Nanobody mutations at a helical surface of a DsrE family protein

The nanobody covered a mostly helical patch on a bacterial DsrE family protein. One stretch of the patch presented leucine, methionine and valine side chains alongside an asparagine and an arginine, while another contributed arginine, leucine, glutamate and glutamine. All structures here were modeled, and the binding effects estimated from them have not been tested by experiment.

Target sequence: MDGQHLHILWTNADPVVFDKMVLMYAVNSLVRGWWEKVTVILWGETSRLAAADPAVKERIVLAMEQGVKFSACITCAKELGVEQALRDMGLEVISWGPPLTELLKTRAPLLTV

Starting nanobody (VHH, 118 residues): EVQLVESGGGVVQPGRSLRLSCAASGFTISEDSIHWVRQAPGKGLEWIGNIRRGAITNYNPSLKSLVTISRDDSTNTLYLQMNSLRAEDTAIYYCARLDTDTLYLAYWGKGTLVTVSS

Residues are numbered sequentially along each chain, not by an antibody scheme. At the start, binder Ser33, His35, Asn50 and Arg52 gathered around target Gln66, while CDR3 reached from the target's hydrophobic residues to its Arg32 and Arg59. Each candidate was made from the working design, meaning the best one up to that point. All mutations were in the binder.

The first candidate carried Asn50Thr in CDR2, where the asparagine had hydrogen-bonded to target Gln66 and the backbone of Glu65. The mutation was predicted to improve binding and entered the working design. Thr50 only grazed those residues, and binder Asp32 lost its salt bridge to target Arg32, so the contacts did not explain the gain.

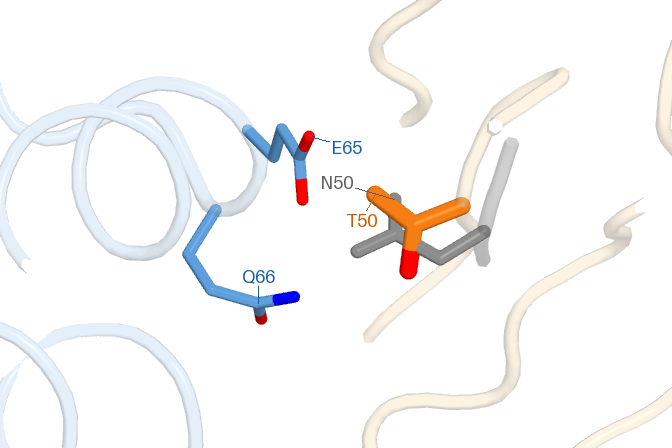
Asn50Thr beside target Glu65 and Gln66, with the old side chain in gray, the new one in orange and target residues in blue. Here and below, any dashes link polar atoms that lie close in one sampled model; the discussion ignores those that don't recur across predictions.

Thr50Asn/Leu98Phe reversed that mutation and enlarged a CDR3 leucine that had rested against target Leu62 and Gln66. The predicted effect was negative. Asn50 bonded to Gln66 again, Phe98 lay against target Val27, Val31 and Gln66, and binder Tyr104 reached Leu62. Undoing the earlier gain may have been enough to cause the decline.

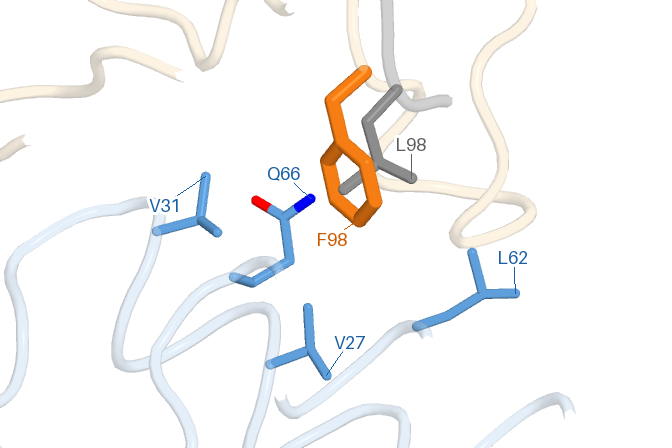
Leu98Phe with target Val27, Val31, Leu62 and Gln66.

Asp32Tyr replaced a CDR1 residue that now only brushed target Val31. Predicted binding was essentially unchanged, and the aspartate stayed. The tyrosine found no lasting contact, suggesting that this side chain contributed little in that design.

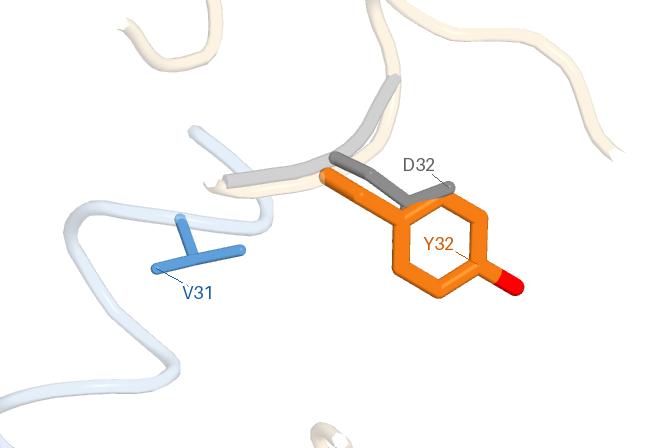
Asp32Tyr near target Val31.

Leu98Val shortened the CDR3 side chain lying against target Leu62 and Gln66. It was strongly disfavored by the calculation. Valine hardly reached Gln66, and binder Leu103 lost its backbone hydrogen bond to target Arg59, although binder Asn58 gained one to the backbone of target Met64. Leucine's reach and shape probably helped seat the loop.

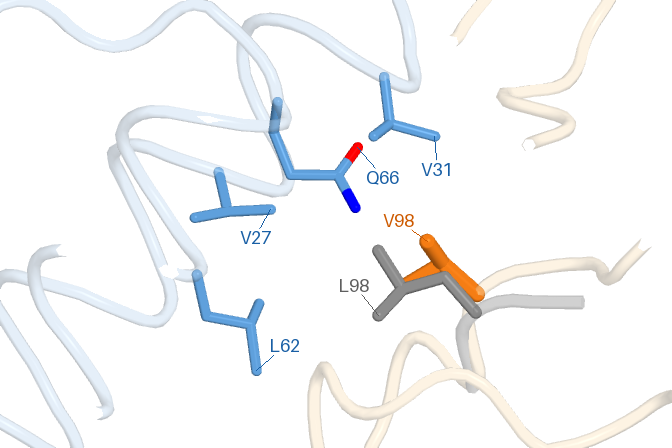
Leu98Val with target Val27, Val31, Leu62 and Gln66.

Thr102Phe/Tyr104Pro changed CDR3 residues that both met target Arg59, the threonine through a backbone hydrogen bond and the tyrosine through packing. The pair was expected to reduce affinity greatly. The nanobody could not be placed reliably, so there were no new contacts to interpret. Proline restricts the backbone and phenylalanine adds bulk, and either might have disturbed the loop.

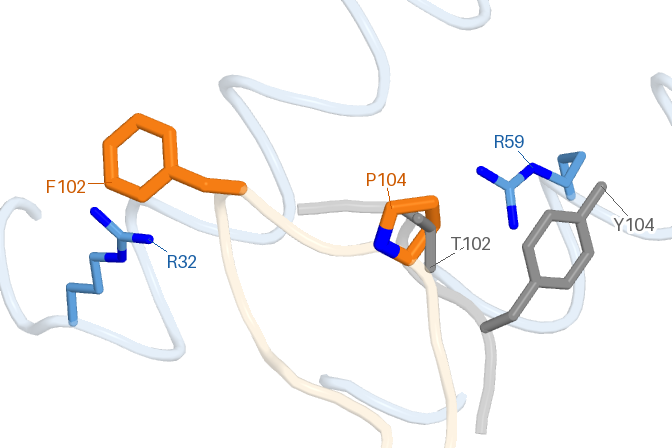
Thr102Phe/Tyr104Pro laid onto the earlier design's pose, with target Arg32 and Arg59.

Thr100Asp/Asp101Phe also lay in CDR3. Thr100 had hydrogen-bonded to target Arg32 and, through its own backbone, to Asn28, whereas Asp101 had only skimmed target Met24. The predicted effect was strongly negative, and no dependable binding arrangement emerged. An aspartate near an arginine can form a salt bridge, but shifting the charge along the loop while adding a ring may have altered its conformation.

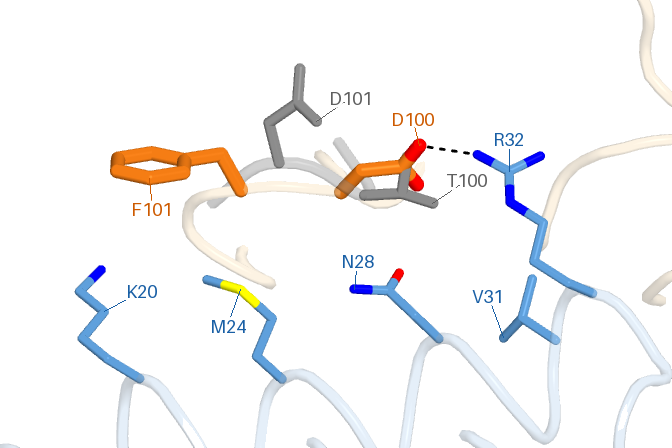
Thr100Asp/Asp101Phe with target Lys20, Met24, Asn28, Val31 and Arg32.

Thr50Asn/Ala106Asp replaced the threonine in faint contact with target Glu65 and Gln66, along with a CDR3 alanine that had no persistent target contact. The calculation was about neutral, and neither mutation was kept. Asn50 bonded to the Glu65 backbone, while Asp106 stayed out of the interface. These contacts did not show why restoring asparagine carried no net cost here.

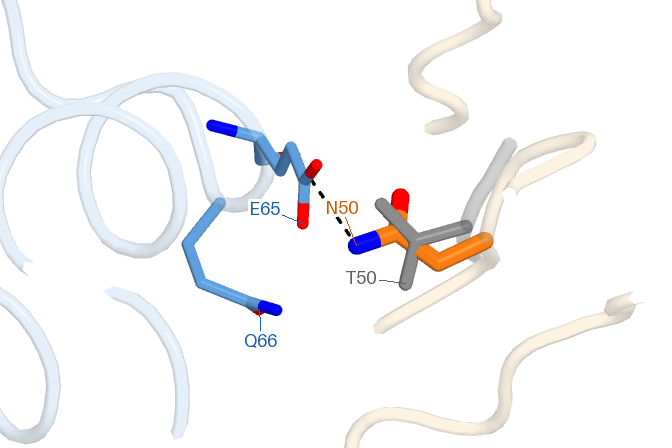
Thr50Asn beside target Glu65 and Gln66.

Asn58Ser shortened a CDR2 residue that had hydrogen-bonded to the target backbone at Glu65 and Gln66. It was predicted to impair binding. Serine made only glancing contact with target Met64 and Glu65, probably because its hydroxyl could not reach as far as the amide.

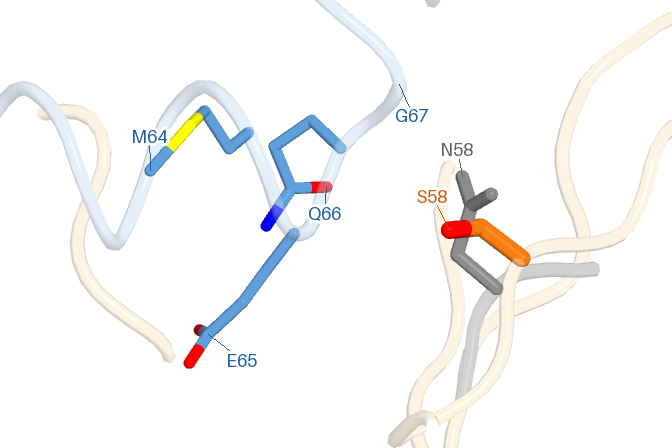
Asn58Ser with target Met64, Glu65, Gln66 and Gly67.

Leu103Ile/Tyr104Arg altered adjacent CDR3 residues. Leu103 had covered target Leu23, Met24 and Val27 while its backbone bonded to Arg59, against which Tyr104 had packed. The pair was expected to enhance affinity and joined Thr50 in the working design. Ile103 kept the leucine's contacts, and Arg104 packed against Arg59 despite their like charges. Elsewhere, binder Thr100 settled against target Val31, and binder Asn58 bonded to the target backbone at Met64. A better-seated loop may have outweighed any repulsion, though neither mutation could be credited alone.

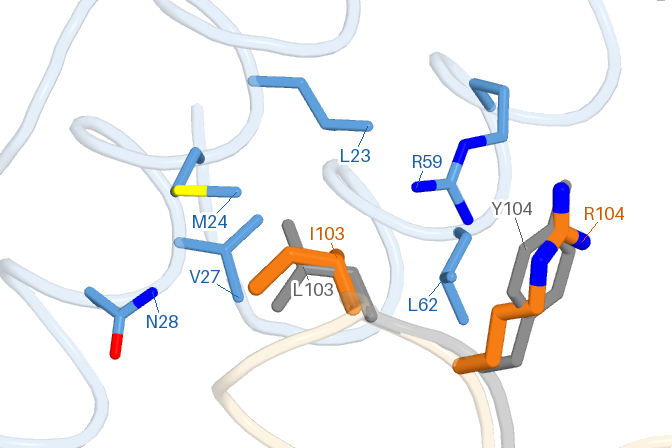
Leu103Ile/Tyr104Arg with target Leu23, Met24, Val27 and Arg59.

Thr50Asn/Leu98Ile exchanged the threonine at the edge of target Glu65 and Gln66 and the leucine resting on Gln66. The calculation disfavored it. Ile98 still touched Gln66 and Asn50 bonded to the Glu65 backbone, but binder Asn58 lost its bonds to the target backbone at Met64 and Glu65. That loss, or isoleucine's different branching, could have been responsible.

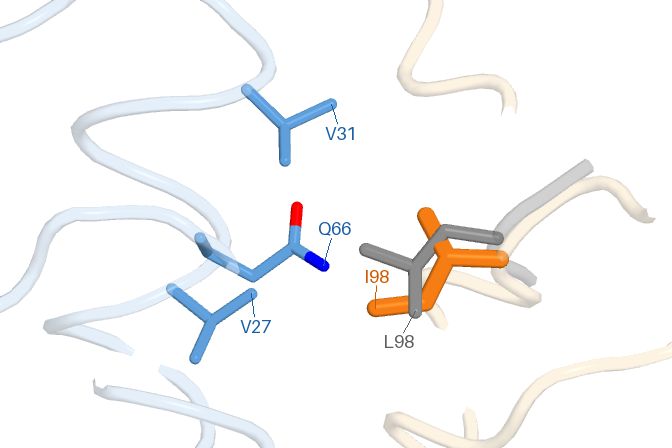
Leu98Ile with target Val27, Val31 and Gln66.

In Thr100His/Ile103Lys, the outgoing threonine had engaged target Asn28, Val31 and Arg32, and the isoleucine had covered target Leu23, Met24 and Val27. The candidate was predicted to impair binding severely and gave no trustworthy complex. Placing a charged lysine on a hydrophobic patch was a plausible cause, although the histidine may have contributed.

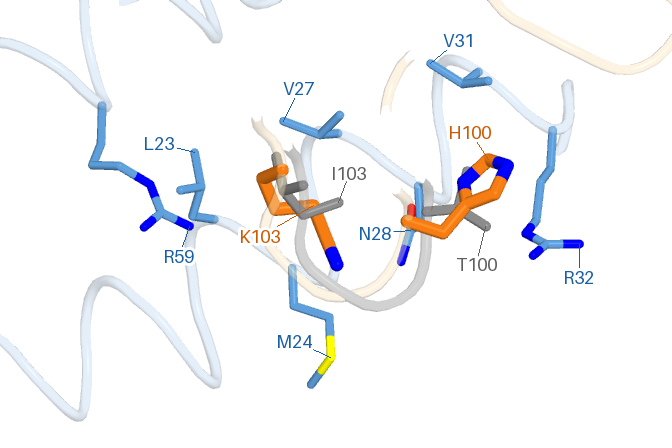
Thr100His/Ile103Lys with target Leu23, Met24, Val27, Asn28, Val31 and Arg32.

Ser33Asn/Ile103Leu changed a CDR1 serine that had touched target Val31 and hydrogen-bonded to Gln66, and put leucine back on the hydrophobic patch. The predicted effect was large and negative. Leu103 preserved the isoleucine's contacts, whereas Asn33 stayed against Val31 without the Gln66 bond. Target Val31 also gained contact with binder Arg52 and lost it with Thr100. Since earlier working designs had accommodated Leu103, the larger residue at position 33 was the likelier cause.

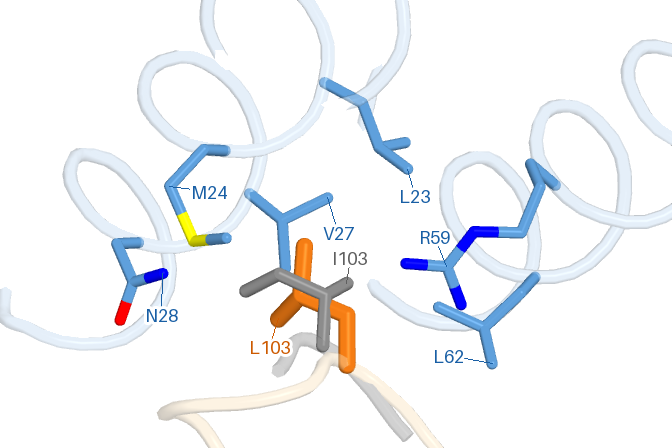
Ile103Leu with target Leu23, Met24, Val27 and Arg59.

Thr102Phe/Ile103Gly replaced residues whose backbones had bonded to target Arg59, including the isoleucine over target Leu23, Met24 and Val27. It was expected to reduce affinity sharply, and the nanobody's placement became uncertain. Glycine would leave that patch uncovered and loosen the loop, but Phe102 had also appeared in an earlier strongly disfavored pair and may have shared the blame.

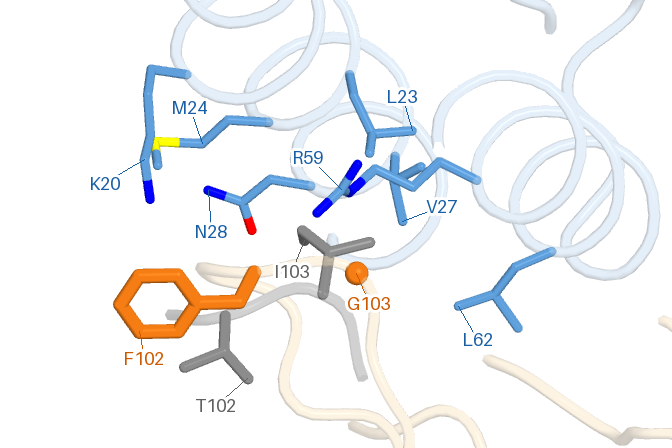
Thr102Phe/Ile103Gly with target Leu23, Met24, Val27 and Arg59.

His35Gln/Thr50Asn replaced a CDR1 histidine hydrogen-bonded to target Gln66 and the threonine that scarcely met Glu65 and Gln66. It was favored by the calculation and became the working design, retaining Ile103 and Arg104. Both new amides bonded to Gln66, and Asn50 also bonded to the Glu65 backbone, while binder Asn58 let go of the target backbone at Met64 and Glu65. Glutamine at position 35 may have suited a neighboring Asn50 better than histidine had.

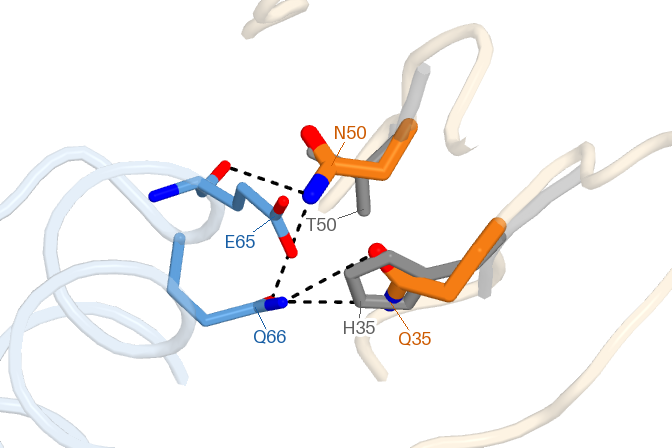
His35Gln/Thr50Asn beside target Glu65 and Gln66.

Asn50Asp turned the amide bonded to target Gln66 and the Glu65 backbone into a carboxylate of similar size. The calculation strongly disfavored it. Asp50 kept only marginal contact with Gln66, binder Arg52 came away from target Leu30, and binder Leu98 no longer packed against Gln66. Aspartate's side chain cannot donate a hydrogen bond to a backbone carbonyl, and its charge probably sat poorly near Glu65.

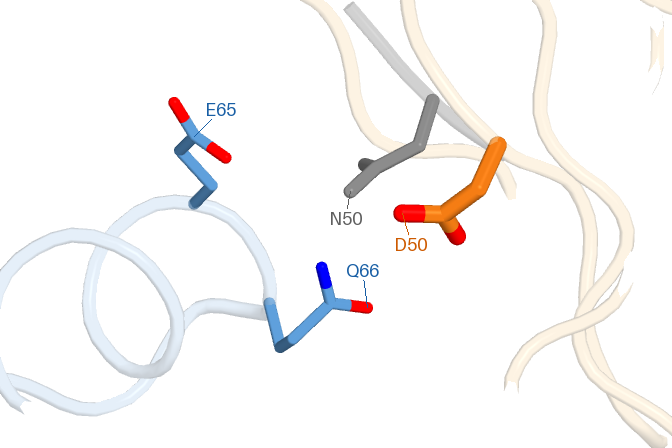
Asn50Asp beside target Glu65 and Gln66.

Arg52Tyr/Thr100Ser spanned CDR2 and CDR3. Arg52 had packed against target Leu30 and bonded to the backbones of Leu30 and Gln66, while Thr100 had lain against target Asn28, Val31 and Arg32 and bonded to Asn28 and Arg32. The pair was predicted to impair binding. Tyr52 rested on Leu30 and Val31, and Ser100 kept only its backbone bond to Asn28. Binder Asn50 lost its bond to the target's Glu65 backbone, while binder Asn58 gained one to the Gln66 backbone. Losses at either mutated site could have accounted for the decline.

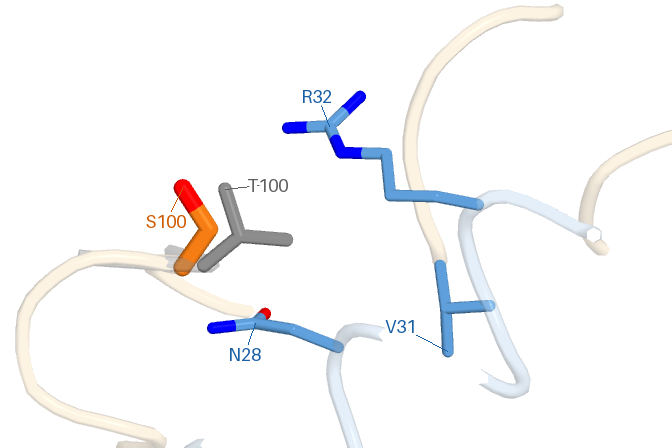
Thr100Ser with target Asn28, Val31 and Arg32.

Leu98Phe/Ile103Leu changed the leucine against target Gln66 and the isoleucine against target Leu23, Met24, Val27 and Arg59. The predicted effect was negative. Phe98 spread across target Val27, Val31, Leu62 and Gln66, while Leu103 kept the hydrophobic contacts and backbone bond but no longer packed against Arg59. The ring may have crowded the interface, or leucine may have fitted less closely at position 103.

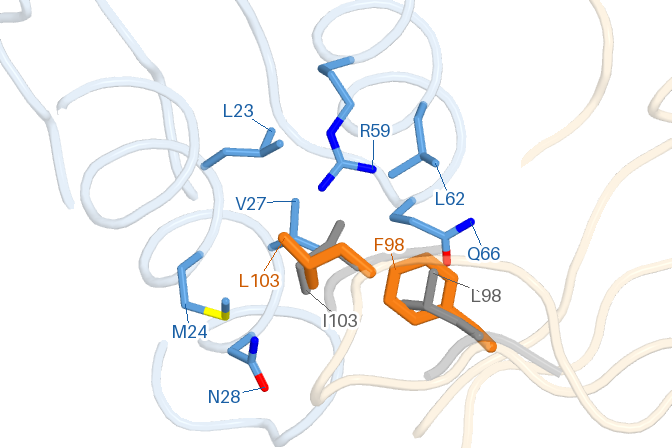
Leu98Phe/Ile103Leu with target Leu23, Met24, Val27, Arg59, Leu62 and Gln66.

Asn58Gln lengthened a CDR2 residue that by then only brushed target Glu65, Gln66 and Gly67. Expected affinity stayed about the same, and the mutation was not adopted. Gln58 leaned on Gly67, apparently too peripheral a contact to matter.

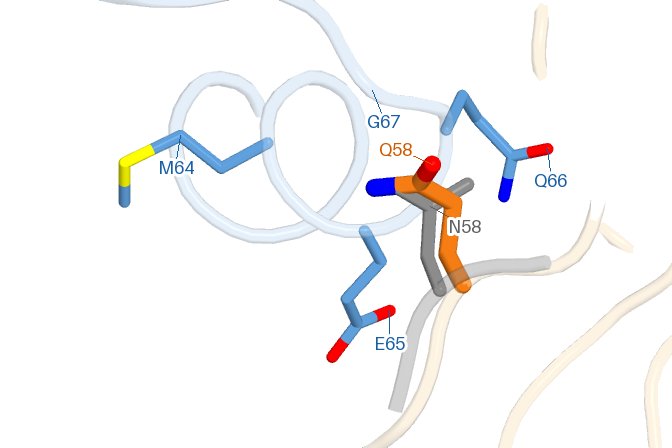
Asn58Gln with target Met64, Glu65, Gln66 and Gly67.

Arg52Met/Thr100Lys replaced the arginine bonded to the target backbone at Leu30 and Gln66 and the threonine set against target Asn28, Val31 and Arg32. The predicted effect was roughly neutral, leaving the working design unchanged. Met52 packed against Val31 and Gln66. Lys100 kept the backbone bond to Asn28 and the packing against Val31 and Arg32, despite the arginine's like charge. Binder Leu98 regained target Leu62, while binder Asn50 lost its bond to the target's Glu65 backbone. New packing may have offset the lost hydrogen bonds.

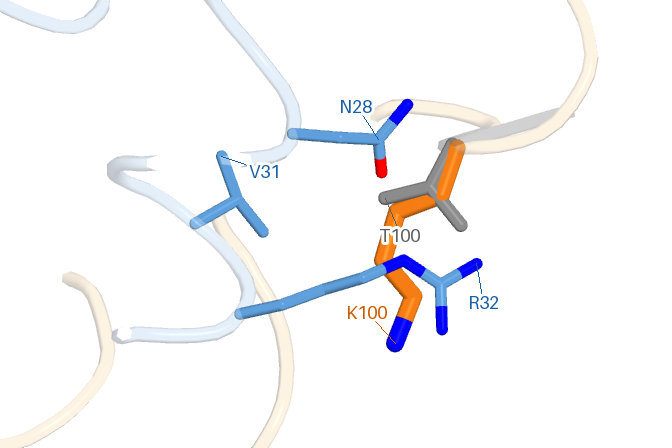
Thr100Lys with target Asn28, Val31 and Arg32.

The best design overall came from the His35Gln/Thr50Asn candidate. With position 50 back to asparagine, it differed from the start by His35Gln/Leu103Ile/Tyr104Arg. It was predicted to bind far better than the starting nanobody, and its interface was modeled with confidence.

Final sequence: EVQLVESGGGVVQPGRSLRLSCAASGFTISEDSIQWVRQAPGKGLEWIGNIRRGAITNYNPSLKSLVTISRDDSTNTLYLQMNSLRAEDTAIYYCARLDTDTIRLAYWGKGTLVTVSS

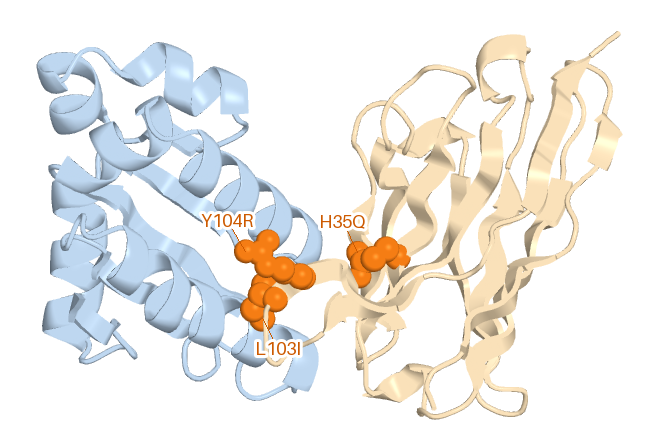
The whole final complex, with the target in pale blue, the binder in pale orange and side chains that differ from the start as orange spheres.

On this target, the predictions favored neutral hydrogen-bonding side chains around Gln66, supplied by a small serine at binder position 33 and amides at 35 and 50. The choice at 50 depended on its surroundings, with threonine preferred beside His35 and asparagine favored together with Gln35. In CDR3 they favored leucine at 98 and an aliphatic residue at 103 to cover target Leu23, Met24 and Val27, best as Ile103 paired with Arg104.

The favored interface also had CDR3 backbone bonds from binder position 100 to target Asn28 and from 102 and 103 to target Arg59. Binder Glu31, Asp32 and Arg53 engaged target Arg32, and framework Trp47 lay against target Glu65. Binder Arg52 and Thr100 could be exchanged together for methionine and lysine at little predicted cost, and position 58 accepted either amide.

The clearest things to avoid, according to the predictions, were aspartate at binder position 50, valine at 98 and, while Asn58 held the target backbone, serine at 58. Evidence from paired mutations also argued against asparagine at 33, phenylalanine or isoleucine at 98, phenylalanine at 102, lysine or glycine at 103, proline at 104, and the combinations Thr100Asp/Asp101Phe and Arg52Tyr/Thr100Ser.